Side-chain replacements in a minibinder against an alphaproteobacterial antibiotic biosynthesis monooxygenase

Target, antibiotic biosynthesis monooxygenase from Alphaproteobacteria: MTLGIVATLKVKPGKEAEFEAVFRDLQAQVKAHEPGALQYEVFKSKANASTYVVMEQYKSEADLAAHRTTPHMAAAGPKLGAVLDGRPGIELLDKL

Starting binder: SEEEEEEIEKQVEYAVRFQGYITLDPLAELKGLDDEEYEEMEEEYKEEVREVLRKMKKKKKKKQ

Structure prediction before any mutation:
Amino acid sequence: MTLGIVATLKVKPGKEAEFEAVFRDLQAQVKAHEPGALQYEVFKSKANASTYVVMEQYKSEADLAAHRTTPHMAAAGPKLGAVLDGRPGIELLDKL
Amino acid sequence: SEEEEEEIEKQVEYAVRFQGYITLDPLAELKGLDDEEYEEMEEEYKEEVREVLRKMKKKKKKKQ
């Protein structure tokens, strides 16, 4: 069963460029190394300042688990955590 | 050094802030993990982050 995730990330004002650079690299790493990640794309909100939405799809729960364990997620985590402003919003979805 | 390990732990806590909400929470929901099982998964992630960070420091020392 394909899984969807919509993540809403608020970034500390003034840290947007750093966030974008790190996340562009992260996007590329997921696309290159995770065949089970069918979608992993970051979008900048037009309506909300310093706000980004990540749209994700995984072929299975196992592919989401594999995503969690990748070296690129471990490497990106500290960099993104330093620039995020508060707790991300997460919604888990089943694909119809 | 003590300063390096303190910095590593600070970076680990930043990583948990990002990963804890992005991938750990959905996995915990899908697997039906209780709090103790969630903490175990979180500790595994922390150790993975530590390993990556130590490898990066080792690479920097080798280039010097």

All structures and effects on binding described here are computed predictions, not measurements.

1. The first candidate makes the replacements Y14T, Q19E and L27P in helix 1 of the starting binder, the initial baseline. Y14 lies against target P78, G81 and A82, Q19 against target M73, and L27 against target L64, A65 and R68. The candidate is predicted to bind more weakly and is set aside. It cannot be placed reliably on the target; proline may disrupt the helix, but its effect is not isolated.

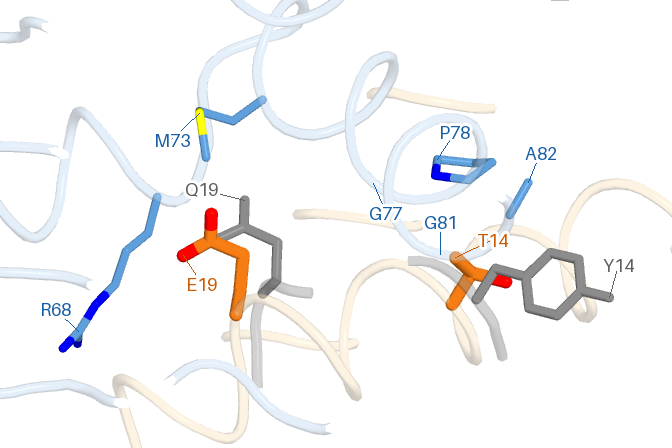
Y14T and Q19E near target M73, P78, G81 and A82, with old side chains gray, new ones orange and target residues blue. In every panel, a dashed line is a polar contact in that particular model; the text goes by what most predictions agree on, which may be fewer bonds.

2. R17M, Y45F and L53Y are made together. R17 sits near the like-charged target K12, while in helix 2, Y45 grazes target R68, M73, A74 and G77, and L53 grazes target P78. Predicted affinity is higher, and this becomes the baseline. M17 rests on target G81, L84 and G86, F45 on target R68, and Y53 on target P78. Both relief of charge repulsion and closer packing may contribute.

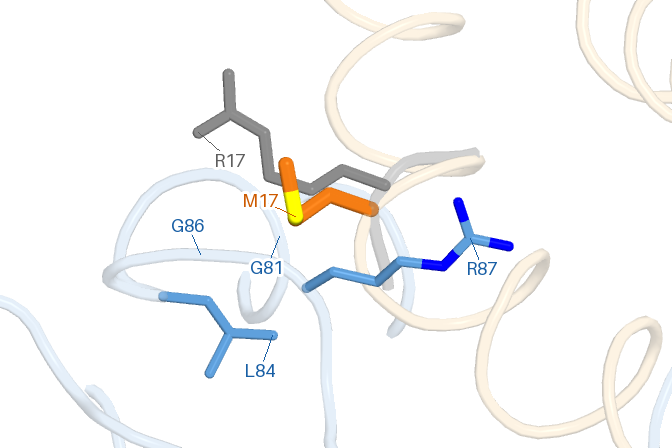
R17M beside target G81, L84, G86 and R87.

3. Q19N shortens a side chain that contacts target M73 and hydrogen-bonds to the backbone of target R68. The candidate comes out far behind in the prediction, so Q19 stays. N19 still meets M73 but lacks the hydrogen bond, suggesting that an amide one methylene shorter cannot reproduce glutamine's geometry.

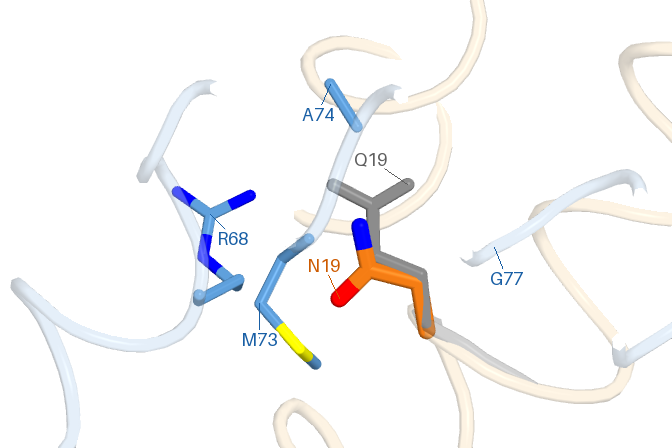
Q19N with target R68, M73, A74 and G77.

4. Q11M replaces a helix 1 glutamine that only brushes target P78. The result is a better predicted binder and is carried forward. M11 packs against P78, and binder Y53 gains a hydrogen bond to the target A74 backbone, although binder A15 eases off P78. A flexible nonpolar side chain probably suits the proline ring better than an amide does.

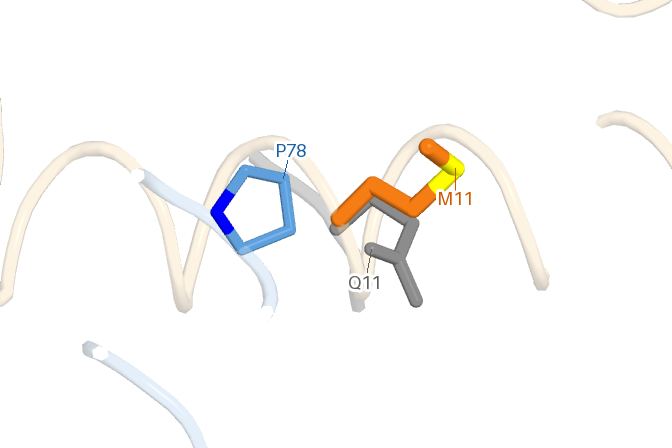
Q11M next to target P78.

5. F45Q exchanges the ring lying against target R68 for a polar amide. Predicted affinity is much lower, and F45 is retained. No dependable binding arrangement emerges. The ring plausibly offers a broad surface for the arginine side chain and may also brace the binder's helices.

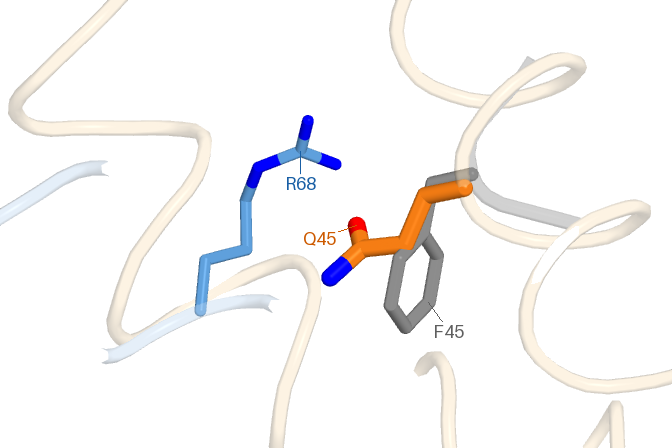
F45Q next to target R68.

6. Y14Q, M17P and Q19N alter helix 1. Y14 covers target P78, G81 and A82; M17 covers target G81, L84 and G86; Q19 engages target M73 and the R68 backbone. This candidate is predicted to bind much more weakly and is dropped. Q14 keeps only P78, P17 hardly reaches the target, and N19 lacks the backbone bond. Proline probably strains the helix, compounding a Q19N replacement that is unfavorable alone.

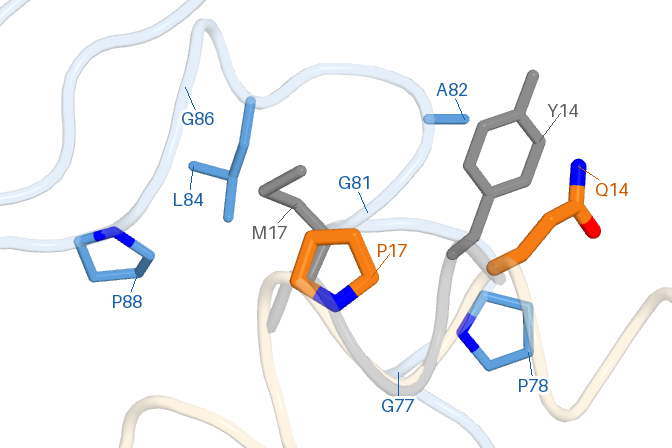
Y14Q and M17P near target P78, G81, A82, L84 and G86.

7. E42M changes a helix 2 residue that has no persistent contact with the target. It comes out ahead in the prediction and joins the baseline. M42 makes no lasting contact either, so the interface does not explain the gain; an effect within the binder is possible.

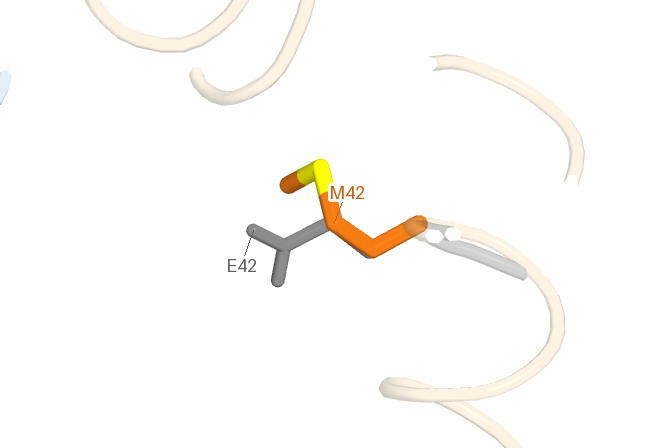
E42M, with no target residue near enough to show.

8. The next candidate combines A15N, E51K and V52M. A15 lightly touches target G77 and P78, E51 has no regular target partner, and V52 skims target A74. It is a much poorer predicted binder, and the baseline stands. N15 presses on P78, while K51 and M52 make no stable contact. Binder F45 and E48 lose their packing and salt bridge with target R68, and binder Y53 loses its hydrogen bond. Extra bulk at position 15 may displace helix 2, though the replacements are not separated here.

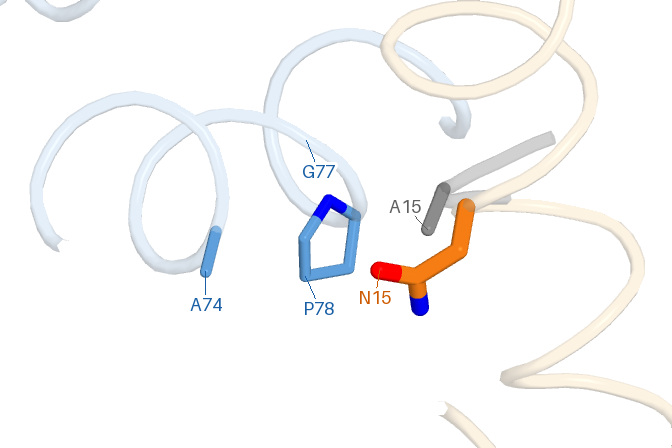
A15N with target A74, G77 and P78.

9. P26A, K31R and V52M are introduced together. P26 contacts target I5, L64 and I90, K31 forms a salt bridge with target E61, and V52 skims target A74. The candidate is predicted to bind more tightly, and all three replacements are kept. A26 contacts only I5, R31 preserves the salt bridge, and M52 reaches target T69 and A74. Binder Q19 moves its hydrogen bond from the backbone of target R68 to that of M73, and binder E48 loses its salt bridge. A more regular helix without proline and the longer reach of methionine are both plausible causes.

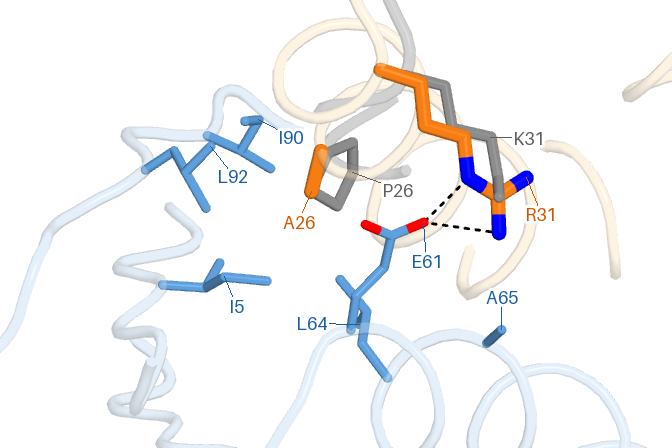
P26A and K31R among target I5, E61, L64 and I90.

10. Y14Q, Q19N and M52Q replace the residues lying on target P78, G81 and A82, on M73, and on T69 and A74, respectively. Predicted affinity is lower, and none is adopted. Q14 lets go of A82, N19 bonds to the target R68 backbone instead of M73, and Q52 trades its packing for a bond to the T69 backbone. The new polar contacts apparently do not repay what is lost.

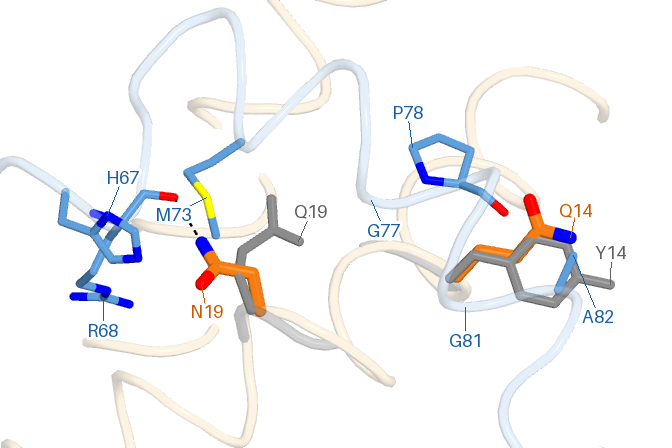
Y14Q and Q19N near target R68, M73, P78 and G81.

11. A15N alone enlarges the alanine that lightly touches target G77 and P78. The candidate falls far behind in the prediction, so A15 remains. N15 packs against G77, binder Q19 switches its bond back to target R68, and binder Y21 and L27 lose target P88 and A65, respectively. The space beside this target helix seems too tight for asparagine, which is also a poorer helix former than alanine.

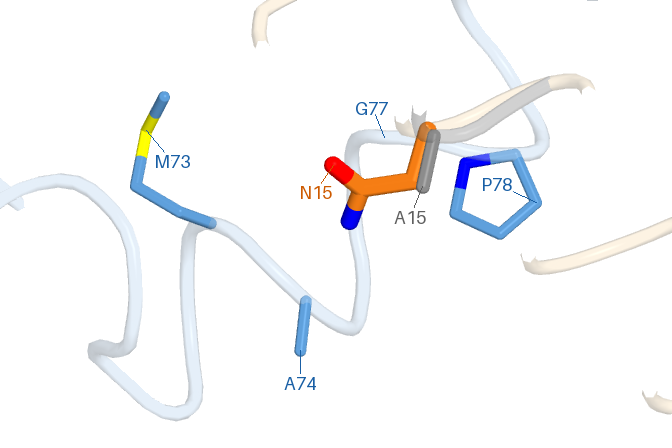
A15N facing target M73, A74, G77 and P78.

12. Y14Q alone removes the aromatic ring over target P78, G81 and A82. Predicted affinity is essentially unchanged, and the baseline keeps Y14. Q14 contacts the same residues, which suggests that this patch does not require a ring.

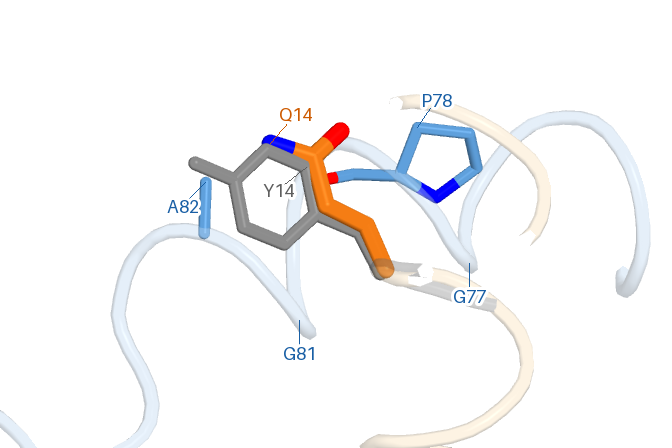
Y14Q over target G77, P78, G81 and A82.

13. Y14Q and A15N, both beside target P78 and its neighbors, are combined with M41L, at a helix 2 residue in marginal contact with target R68. The candidate is predicted to bind far more weakly and is discarded. Q14 loses target A82, N15 meets target G77, and L41 has no consistent contact. The losses elsewhere repeat those of candidate 11, so A15N is probably enough to account for the result.

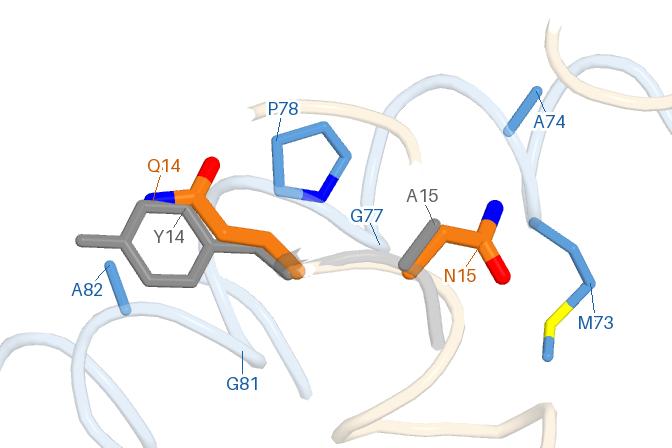
Y14Q and A15N beside target G77, P78, G81 and A82.

14. In Y21D, I22H and M41A, the original Y21 lies on target R87 and P88, I22 on target A7, P88 and I90, and M41 just reaches target R68. Predicted affinity is far lower, leaving the baseline unchanged. D21 forms a salt bridge with R87 but loses P88, H22 loses A7, and A41 has no steady partner. Binder Y38 also loses its hydrogen bond to R87. Polar side chains likely fit this largely nonpolar patch poorly, even with a new charge pair.

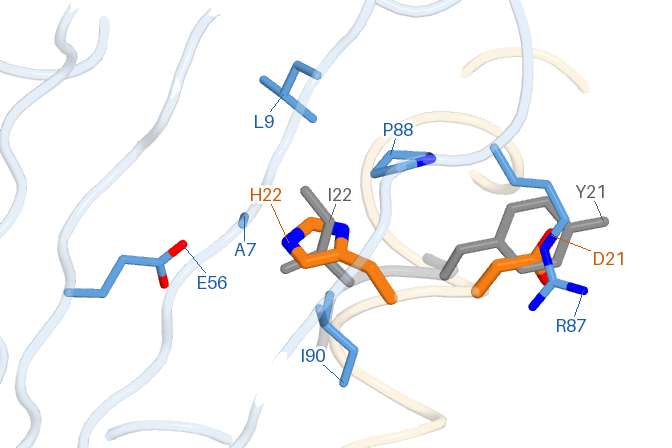
I22H and Y21D among target A7, R87, P88 and I90.

15. Q19N is tested alone again, now that Q19 both packs against target M73 and bonds to its backbone. This is a poorer predicted binder, and glutamine is retained. N19 contacts target R68 and M73 and bonds to the R68 backbone, while binder M52 slides from target T69 to P71. Asparagine can therefore form a hydrogen bond here, but perhaps only with less favorable packing nearby.

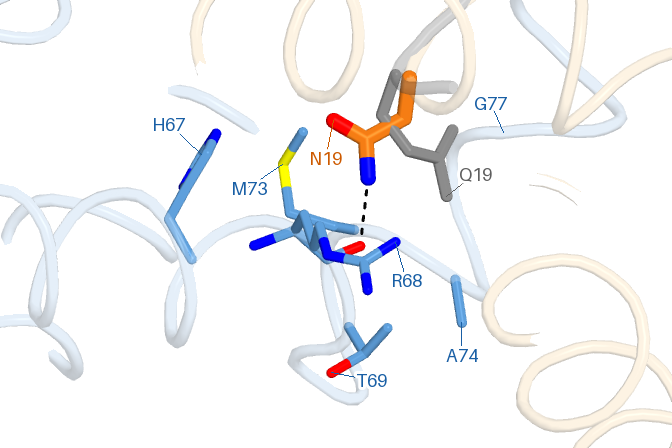
Q19N with target R68, T69 and M73.

16. I22V, L30F and F45W resize three nonpolar residues. I22 contacts target A7, P88 and I90, L30 target L3 and L92, and F45 target R68 and T69. The prediction puts this candidate far behind, and it is not kept. V22 loses A7, F30 exchanges L92 for target E61, and W45 stays on R68 and bonds to its backbone. Binder positions 45, 48 and 52 all lose their hold on T69. Shape seems to matter as well as hydrophobicity, though no single replacement can be blamed.

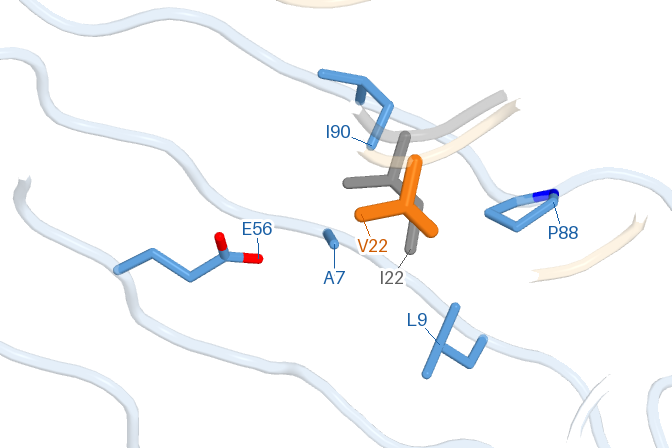
I22V among target A7, L9, P88 and I90.

17. L24D places an acid where leucine grazes target R68. Binding is predicted to be much weaker, and L24 stays. D24 forms a salt bridge with R68, and binder Q19 moves its bond from target M73 to R68. The contacts alone do not explain the drop; the cost of desolvating aspartate or its low helix propensity may outweigh the charge pair.

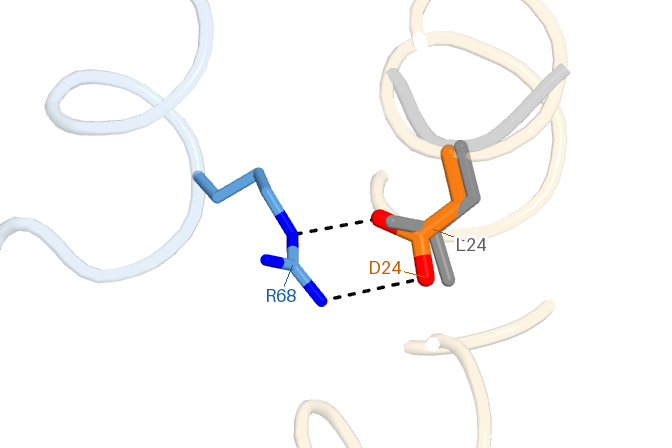
L24D next to target R68.

18. M11Q and M17R restore two starting residues, and E29K reverses a charge. M11 rests on target P78, M17 on target G81, L84 and G86, and E29 on target L92. The candidate is a far poorer predicted binder and is set aside. Q11 scarcely meets P78, while K29 keeps L92. R17 bonds to the G81 backbone but loses G86 and again approaches target K12. Lost packing and renewed repulsion would agree with candidates 2 and 4, although E29K may also contribute.

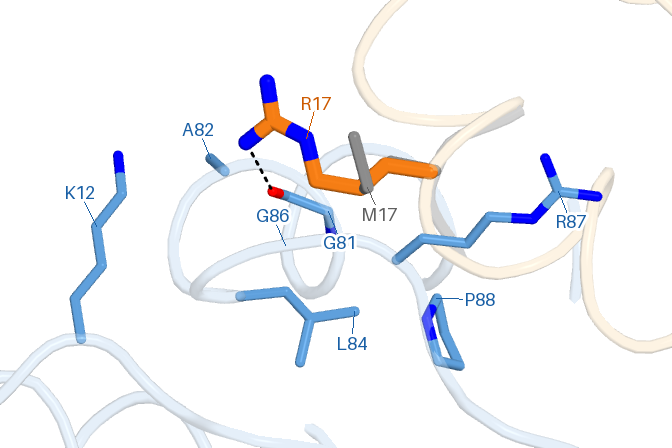
M17R near target K12, G81, L84 and G86.

19. L24Y, L27R and F45N surround target R68. L24 grazes that residue, L27 contacts target E61, L64 and A65, and F45 contacts target R68 and T69. Predicted affinity is much lower, and the baseline holds. The modelled placement is too uncertain to assign contacts. Loss of the F45 ring may contribute, as in candidate 5, as may a charge in place of L27.

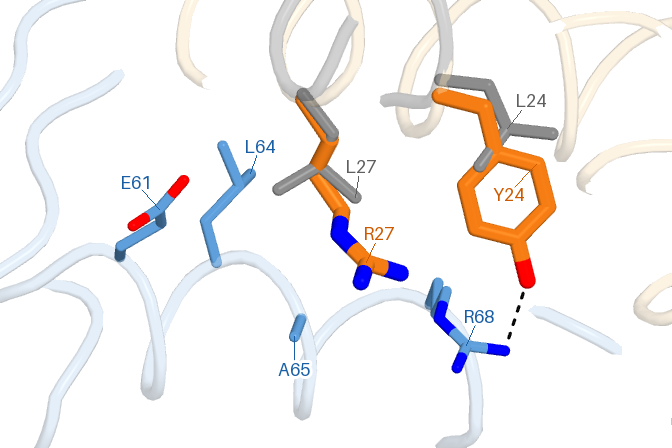
L27R and L24Y beside target E61, L64, A65 and R68.

The best design overall is candidate 9, which carries Q11M, R17M, P26A, K31R, E42M, Y45F, V52M and L53Y. It is predicted to bind much more tightly than the starting binder, and its interface is modelled with confidence.

Final binder: SEEEEEEIEKMVEYAVMFQGYITLDALAELRGLDDEEYEEMMEEFKEEVREMYRKMKKKKKKKQ

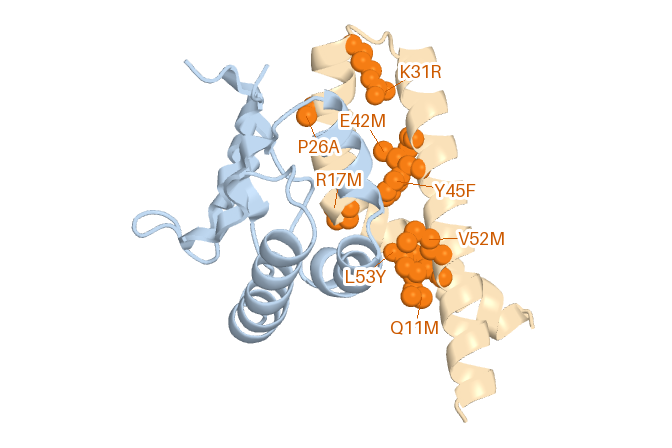
The final complex, with the target pale blue, the binder pale orange and side chains that differ from the start as orange spheres.

The predictions favor a mostly nonpolar face on binder helix 1. F18, never varied, sits among target F23, L26, M73, L80 and L84. Binder Y21 and I22 cover target A7, R87, P88 and I90, and binder L27 and L30 extend the face to target L64, A65, L3 and L92. Methionine is favored at position 11, against target P78. Position 15 does better with small alanine than with asparagine, position 19 prefers the reach of glutamine to the target backbone, and position 14 accepts tyrosine or glutamine. Binder D25 and R31 supply salt bridges to target R87 and E61.

On helix 2, the predictions favor phenylalanine at 45 against target R68 and, for unclear reasons, methionine at 42. Binder M52 and Y53, which cover target T69, A74 and P78, are supported only as parts of combined replacements, as are M17, A26 and R31 on helix 1. The clearest choices to avoid are asparagine at 15 or 19, aspartate at 24 and glutamine at 45. Combined replacements also argue against proline within helix 1, positive charge near target K12, and polar residues at 21 and 22. An added salt bridge or hydrogen bond does not by itself ensure higher predicted affinity.